Scientist: How does a nanobody grip a site that mixes greasy helical side chains, a few charges and a proline-rich tail? The target is a two-component response regulator from Paeniglutamicibacter gangotriensis, possibly just one domain of it.

The target sequence: MDRPCAVDVRAPRVAREATAQLSVRETDVLILLGAGFSNAQIGSRVHLTEDTVKGHVSAILLKLGAGNQVQAAVVAHQAGLVPPGS

The starting nanobody: QVQLQESGGGLVQAGGSLRLSCATSTHSDRSYTYAWFRQAPGKEREFVAVLYELIGETDYANSVKNRFTISRDNAKNTVYLQMNSLKPEDTAVYYCAAAGTGYYGLSESDYDNWGQGTQVTVSS

Co-folded model of the target and the binder:
């Protein structure tokens, strides 16, 4: 059996640990990001302006060590925050 | 915290329909994940349907797909399970459950808020 890559070996537990640092609001924003919603759509769902959502996204990226929203969405899926088929 | 109370169970003939209701009580504007589970005599509690309110998506156990529909009426603070084309094997106690967002909810261990259950009996 080939050795799993570092992401595969650690991904679910490391992702859960990283996402545990987020506030409740940041977690909701990350879930919606992972489900493919735009910042404007996120704002509509959680009753925030798009600019406020961008601020939350920036904080999420920093806390997760993610370079962009795509990487953050991957972390959300690895942590089990987004249901399959989203 | 969410409190849950089911109603609408009863005795129905095979092929019939029932709608279960789950009154929800919450003091928060937060979204929740709501689910229905069921437990037949002598069996483990099993997943039936889930509503991920934050993202607006639903999922179903294969055995009830296309026959059952989960929904929520926010104005009435009520989660529903519409059950059509009922079969004797649908006979069970049905439970409403809820969890905070970020819960992927196919396992009963993912839920920390439960109703008391309502009996559904489907006769041949």
């Amino acid at each position: 059996m080939d050795r799993p890559c570092a992401v595969d070996v650690r991904a679910p537990r490391v992702a859960r640990e990283a996402t545990a640092q987020l506030s409740v609001r940041e977690t909701d924003v990350l879930i919606l990001l992972g489900a493919g919603f735009s910042n404007a759509q996120i704002g509509s769902r959680v009753h925030l302006t798009e600019d406020t959502v961008k601020g939350h996204v920036s904080a999420i990226l920093l806390k997760l060590g993610a370079g962009n929203q795509v990487q953050a969405a991957v972390v959300a899926h690895q942590a089990g925050l987004v249901p399959p088929g989203s | 915290q969410v409190q849950l109370q089911e109603s609408g169970g009863g005795l129905v003939q095979a092929g019939g329909s029932l709608r279960l209701s789950c009154a929800t009580s919450t003091h928060s504007d937060r979204s929740y994940t709501y689910a229905w589970f069921r437990q037949a005599p002598g069996k483990e509690r099993e997943f039936v349907a889930v509503l991920y309110e934050l993202i607006g998506e639903t999922d179903y156990a294969n055995s009830v797909k296309n026959r059952f529909t989960i929904s929520r009426d926010n104005a009435k603070n009520t989660v529903y399970l519409q059950m059509n084309s009922l079969k004797p094997e649908d006979t069970a106690v049905y439970y409403c459950a809820a969890a905070g967002t970020g819960y992927y909810g196919l396992s009963e261990s993912d839920y920390d808020n439960w109703g008391q259950g309502t009996q559904v009996t489907v006769s041949s």

Colleague: It has to cover nonpolar surface without burying polar groups unpaired. The structures here are computational models, and every binding outcome is predicted from them rather than measured. Numbering runs sequentially along each chain, without an antibody scheme.

Scientist: The first round puts serine in place of Tyr52 and threonine in place of Leu54, in the binder's CDR2. Tyr52 rests on the target's Pro83. Leu54 lies against its Asp28, Ile31 and Leu32, with a backbone hydrogen bond to its Arg45. What happens?

Colleague: The calculation strongly disfavors the pair, and no reliable pose emerges. Both side chains become smaller and more polar, probably uncovering nonpolar surface.

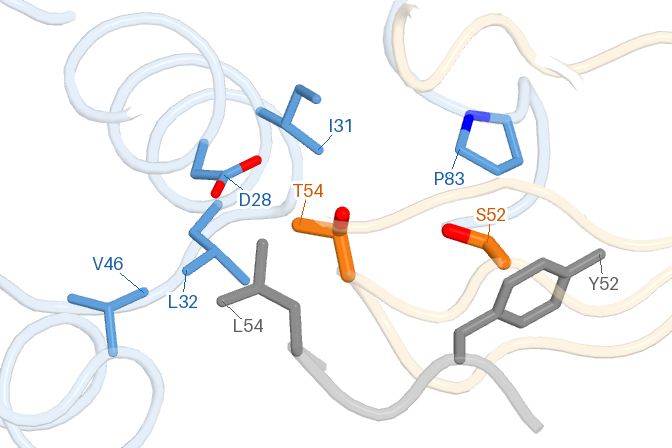
Serine at binder position 52 and threonine at 54 near target Ile31, Leu32 and Pro83, with old side chains gray, new ones orange and target residues blue. Dashes in these pictures mark polar contacts in a single prediction; the discussion ignores those that don't recur across predictions.

Scientist: What about phenylalanine in place of Tyr52, with tyrosine in place of Ile55, which contacts the target's Phe37 and Pro83?

Colleague: That is predicted to bind far more weakly, with its placement uncertain. Phenylalanine only removes a hydroxyl, so I suspect crowding at 55, but the edits aren't separated.

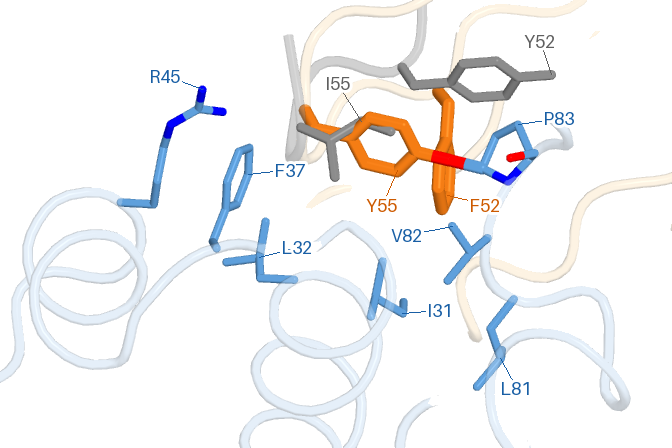
Phenylalanine at binder position 52 and tyrosine at 55, near target Phe37 and Pro83.

Scientist: Try glutamate in place of Ile55 and aspartate in place of CDR3's Tyr104, which lies on the target's Pro83 and Pro84.

Colleague: It underperforms badly in silico and finds no convincing orientation. Carboxylates are costly to strip of water, and phenylalanine and proline rings likely offer little compensation.

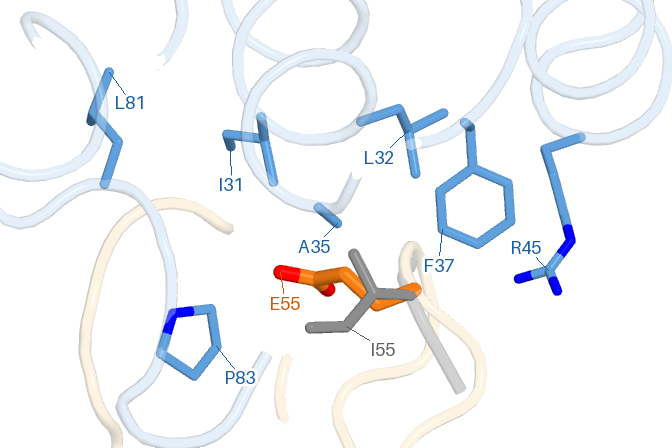
Glutamate at binder position 55, near target Ala35, Phe37 and Pro83.

Scientist: And glutamine in place of Leu54, with aspartate in place of Glu57, which hydrogen-bonds to the target's Ser86?

Colleague: Computed to be very unfavorable, with no dependable contacts to read. Aspartate shortens the acid's reach, while glutamine's amide may suit the greasy helix poorly.

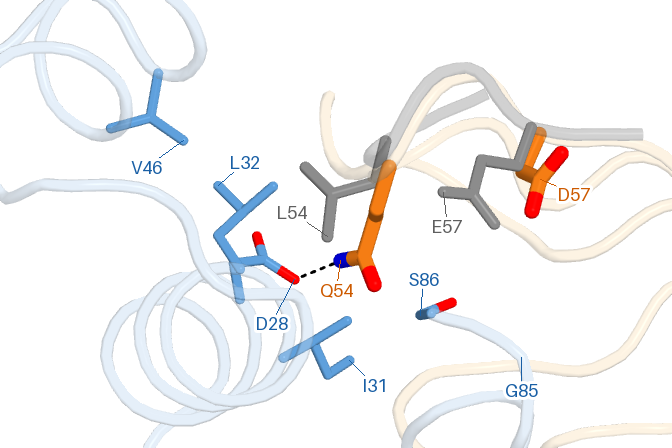
Glutamine at binder position 54 and aspartate at 57, near target Ile31, Leu32 and Ser86.

Scientist: CDR1's Arg30 leans on the target's Val24. Suppose we have asparagine in place of Arg30 and tryptophan in place of Leu54.

Colleague: Predicted binding is much weaker, and the complex is poorly defined. Tryptophan is hydrophobic but may be too bulky here, and asparagine may fall short of Val24.

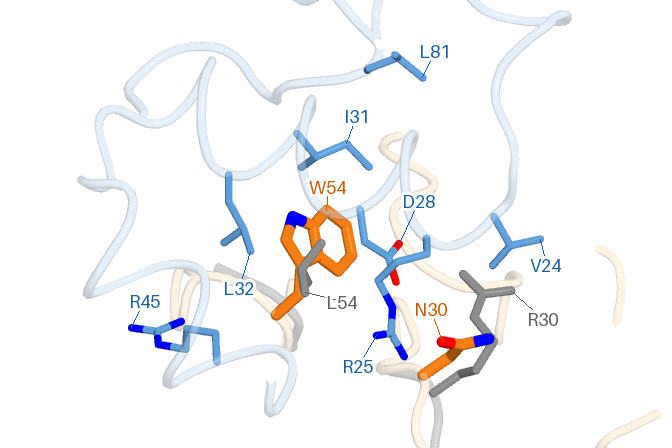
Asparagine at binder position 30 and tryptophan at 54, laid onto the earlier design's pose near target Val24, Ile31 and Leu32.

Scientist: How about arginine in place of Tyr52 and threonine in place of Ile55, the two CDR2 residues touching the target's Pro83?

Colleague: They are heavily disfavored by the calculation, without a trustworthy pose. Threonine keeps isoleucine's branching but adds a hydroxyl, and arginine replaces a ring with a flexible, charged chain. Either could loosen the hold on the proline.

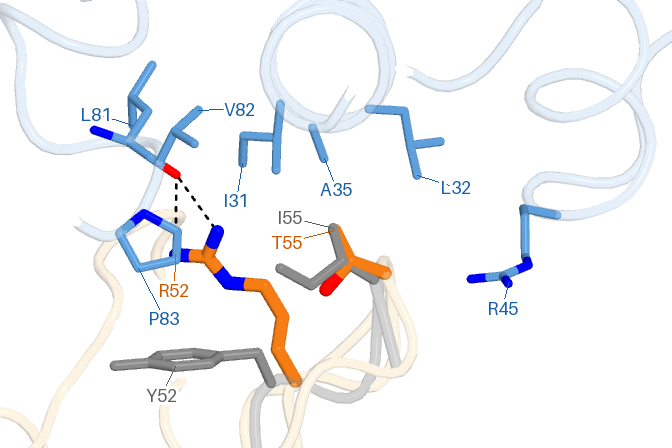
Arginine at binder position 52 and threonine at 55, near target Ala35 and Pro83.

Scientist: CDR3's Gly102 only grazes the target's Ile31, Gly80 and Leu81. What comes of lysine in place of Gly102, plus asparagine in place of Tyr52?

Colleague: The pair greatly underperforms in silico, and its docking is unresolved. The binder loses its ring against Pro83, and there may be little room beside the glycine.

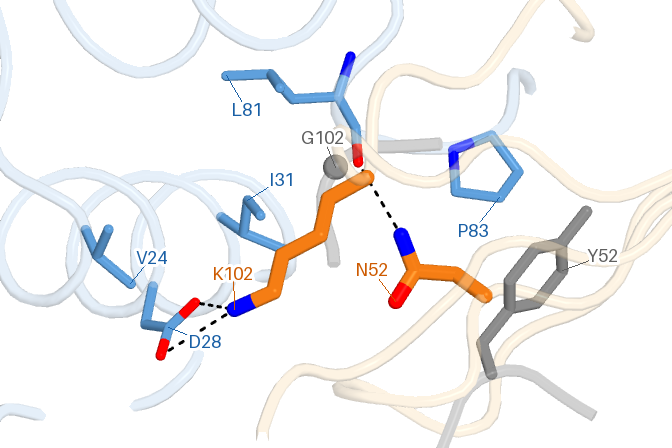
Lysine at binder position 102 and asparagine at 52, near target Ile31, Leu81 and Pro83.

Scientist: Now take phenylalanine in place of Leu54 on the target's helix, and leucine in place of Glu57 beside its Ser86.

Colleague: This is computed to be highly unfavorable, again with no credible pose. Leucine cannot hydrogen-bond through its side chain, and a flat ring may not fit where the branched Leu54 does.

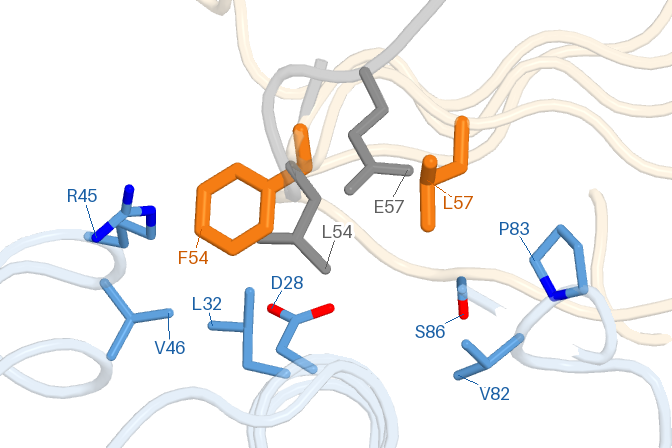
Phenylalanine at binder position 54 and leucine at 57, near target Asp28, Leu32 and Ser86.

Scientist: What of leucine in place of Tyr52, facing the target's Pro83, and arginine in place of Gly102, skimming its Leu81?

Colleague: Predicted binding weakens, though less drastically, and the pose remains doubtful. Leucine may preserve some nonpolar contact, but that is a guess. The starting design is still the current lead.

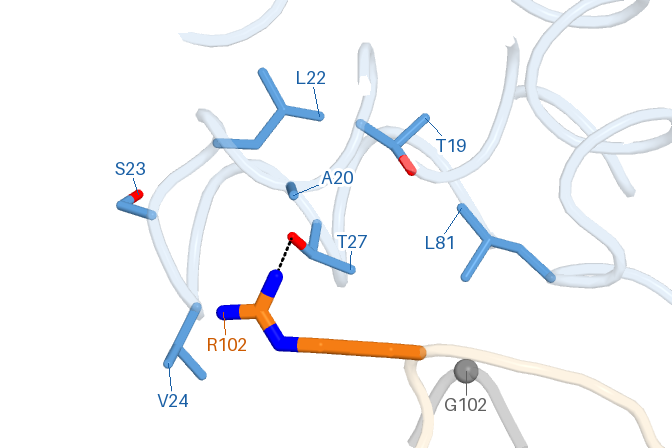
Arginine at binder position 102, near target Val24, Thr27 and Leu81.

Scientist: Consider lysine in place of Glu57 and asparagine in place of Tyr104. The old residues supply the bond to the target's Ser86 and packing on its Pro83 and Pro84.

Colleague: This outperforms the start in silico and becomes the current lead. Lys57 has no lasting target contact, Asn104 just brushes Pro84, and the binder's Arg30 leaves the target's Val24. Those losses don't explain the gain, but they suggest the contacts are dispensable.

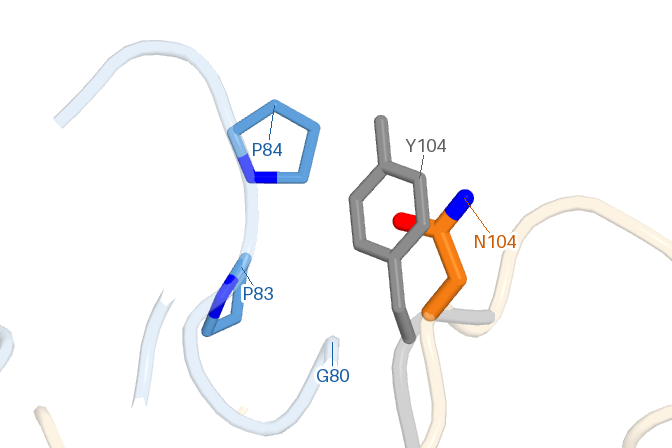
Asparagine at binder position 104, near target Gly80, Pro83 and Pro84.

Scientist: Keeping both, we add valine in place of Ala99 and histidine in place of Tyr103. Neither old CDR3 residue touches the target consistently.

Colleague: The design is predicted to bind much more tightly and takes over as the current lead. The new residues make no steady contact either. However, the binder's Asn104 now hydrogen-bonds to the backbone of the target's Gly80 and Leu81, and its Ile55 gains the target's Ala35. One or both edits may reshape CDR3 so that the asparagine's amide meets the main chain.

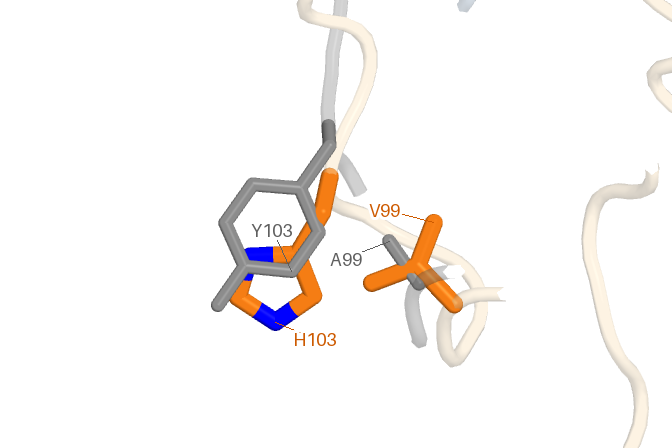
Valine at binder position 99 and histidine at 103, with no target residue close enough to draw.

Scientist: In that design, Tyr52 covers the target's Pro83 and Pro84, and Gly102 still grazes its Ile31, Gly80 and Leu81. What about alanine in place of Tyr52 and tryptophan in place of Gly102?

Colleague: The calculation disfavors this sharply and cannot settle on a pose. Alanine probably leaves the prolines uncovered, while tryptophan may obstruct the close approach glycine allows.

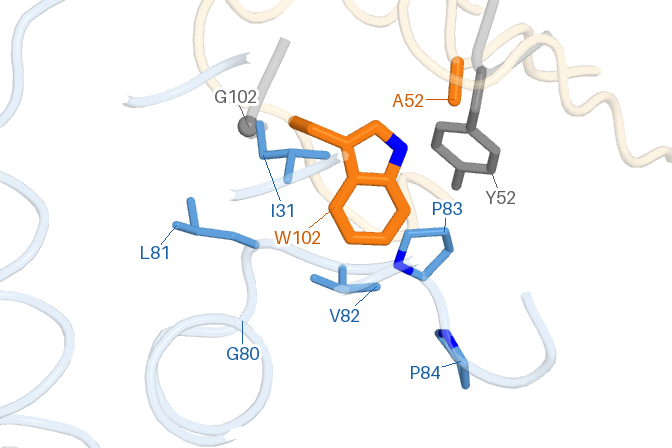
Alanine at binder position 52 and tryptophan at 102, near target Leu81, Pro83 and Pro84.

Scientist: Suppose valine goes in place of Ile55, which meets the target's Ala35, Phe37 and Pro83. Serine goes in place of Asn104, which has those backbone bonds and also touches Pro83.

Colleague: That underperforms the current lead in silico. Val55 keeps Pro83 and makes a backbone hydrogen bond to the target's Arg45, but loses Ala35 and Phe37. Ser104 merely skims Pro84. Both side chains seem too short for the old contacts.

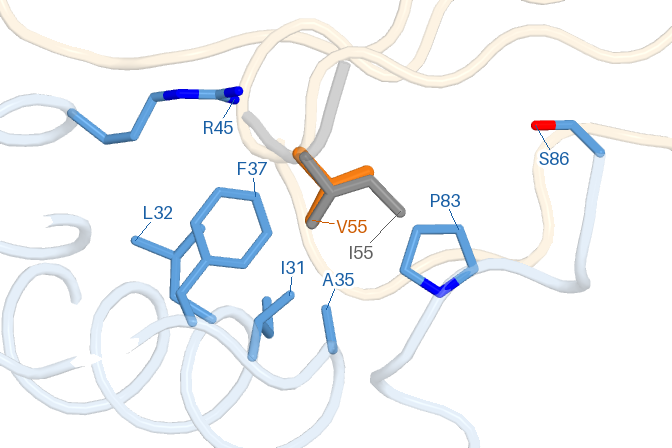
Valine at binder position 55, near target Ala35, Phe37, Arg45 and Pro83.

Scientist: And arginine in place of Val99, with tyrosine back in place of His103? Neither outgoing residue has a regular partner on the target.

Colleague: The change is computed to be strongly unfavorable. Arg99 makes no steady contact, and Tyr103 lightly touches the target's Gly80 and Leu81. The binder's Asn104 loses both backbone bonds and its contact with Pro83. That supports an indirect role for these positions, without showing which matters more.

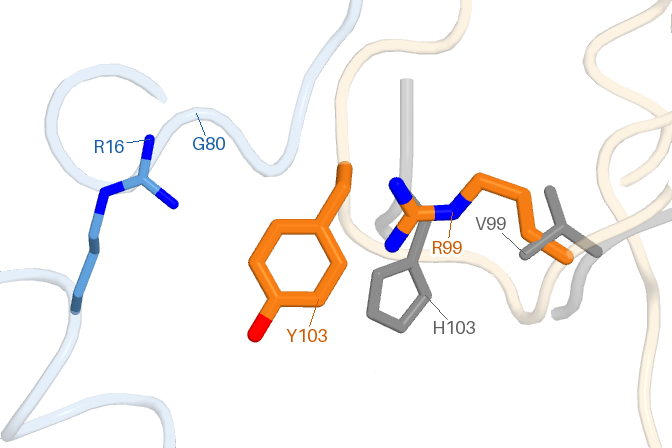
Arginine at binder position 99 and tyrosine at 103, with target Arg16 and Gly80.

Scientist: How does the current lead take leucine in place of Ile55, by the target's Ala35, Phe37 and Pro83, and tyrosine in place of Asn104, bonded to its Gly80 and Leu81?

Colleague: Expected binding is far weaker. Leu55 touches the target's Ile31 and Pro83 but loses Ala35 and Phe37. Tyr104 lies along Gly80 through Pro84, hydrogen-bonding to the backbone of Gly80 and Val82. Broader contact there doesn't rescue the design, perhaps because leucine's different branching fits poorly at 55.

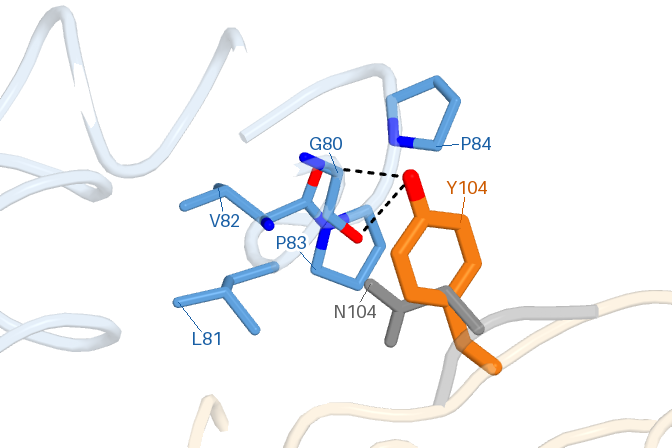
Tyrosine at binder position 104, along target Gly80, Leu81, Val82, Pro83 and Pro84.

Scientist: What about histidine in place of CDR2's Gly56, which just reaches the target's Arg45, and leucine in place of Asn104, with its bonds to the target's backbone?

Colleague: The calculation disfavors them by a wide margin. His56 packs against Arg45, but the binder's Ile55 loses Ala35. Leu104 only brushes the target's Gly80, Val82, Pro83 and Pro84. Leucine is near asparagine's size but lacks the amide, so the lost bonds plausibly contribute.

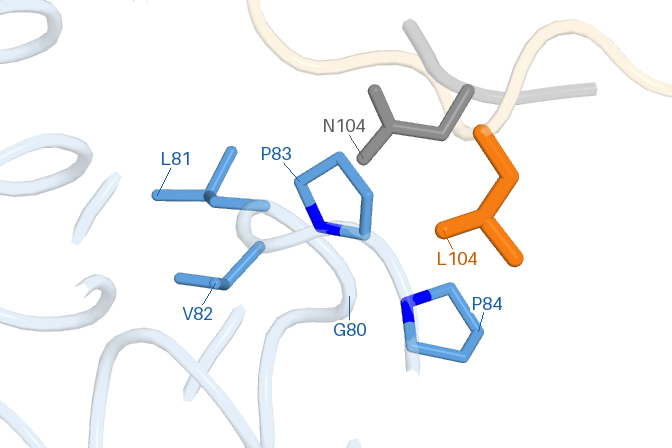
Leucine at binder position 104, near target Gly80, Val82, Pro83 and Pro84.

Scientist: Which design comes out best overall?

Colleague: The one carrying Lys57, Val99, His103 and Asn104. It is predicted to bind much more tightly than the start, with a confidently modelled interface.

Its sequence: QVQLQESGGGLVQAGGSLRLSCATSTHSDRSYTYAWFRQAPGKEREFVAVLYELIGKTDYANSVKNRFTISRDNAKNTVYLQMNSLKPEDTAVYYCAAVGTGHNGLSESDYDNWGQGTQVTVSS

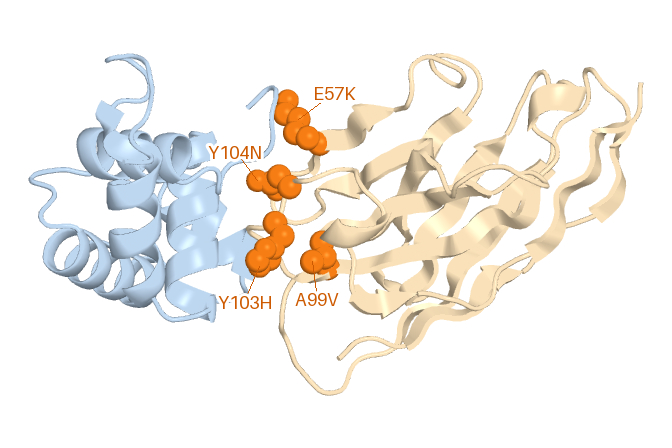
The whole final complex, with the target pale blue, the binder pale orange and side chains that differ from the start as orange spheres.

Scientist: So what does this target want from a binder?

Colleague: The predictions favor a closely fitted hydrophobic CDR2: Tyr52 on the target's Pro83 and Pro84, Leu54 on its Asp28, Ile31 and Leu32 with a backbone bond to Arg45, and Ile55 on its Ala35, Phe37 and Pro83. In CDR3 they favor Asn104's amide against the target's backbone at Gly80 and Leu81, apparently helped by having Val99 and His103 nearby. The binder's Thr101, never edited, hydrogen-bonds to the target's Asp28, while position 57 needs no direct contact.

Since edits always come in pairs, individual blame is uncertain. Still, the predictions argue against shrinking, enlarging or adding polarity at 52, 54 and 55, against large side chains at 102, and against giving up the asparagine's backbone bonds for extra packing.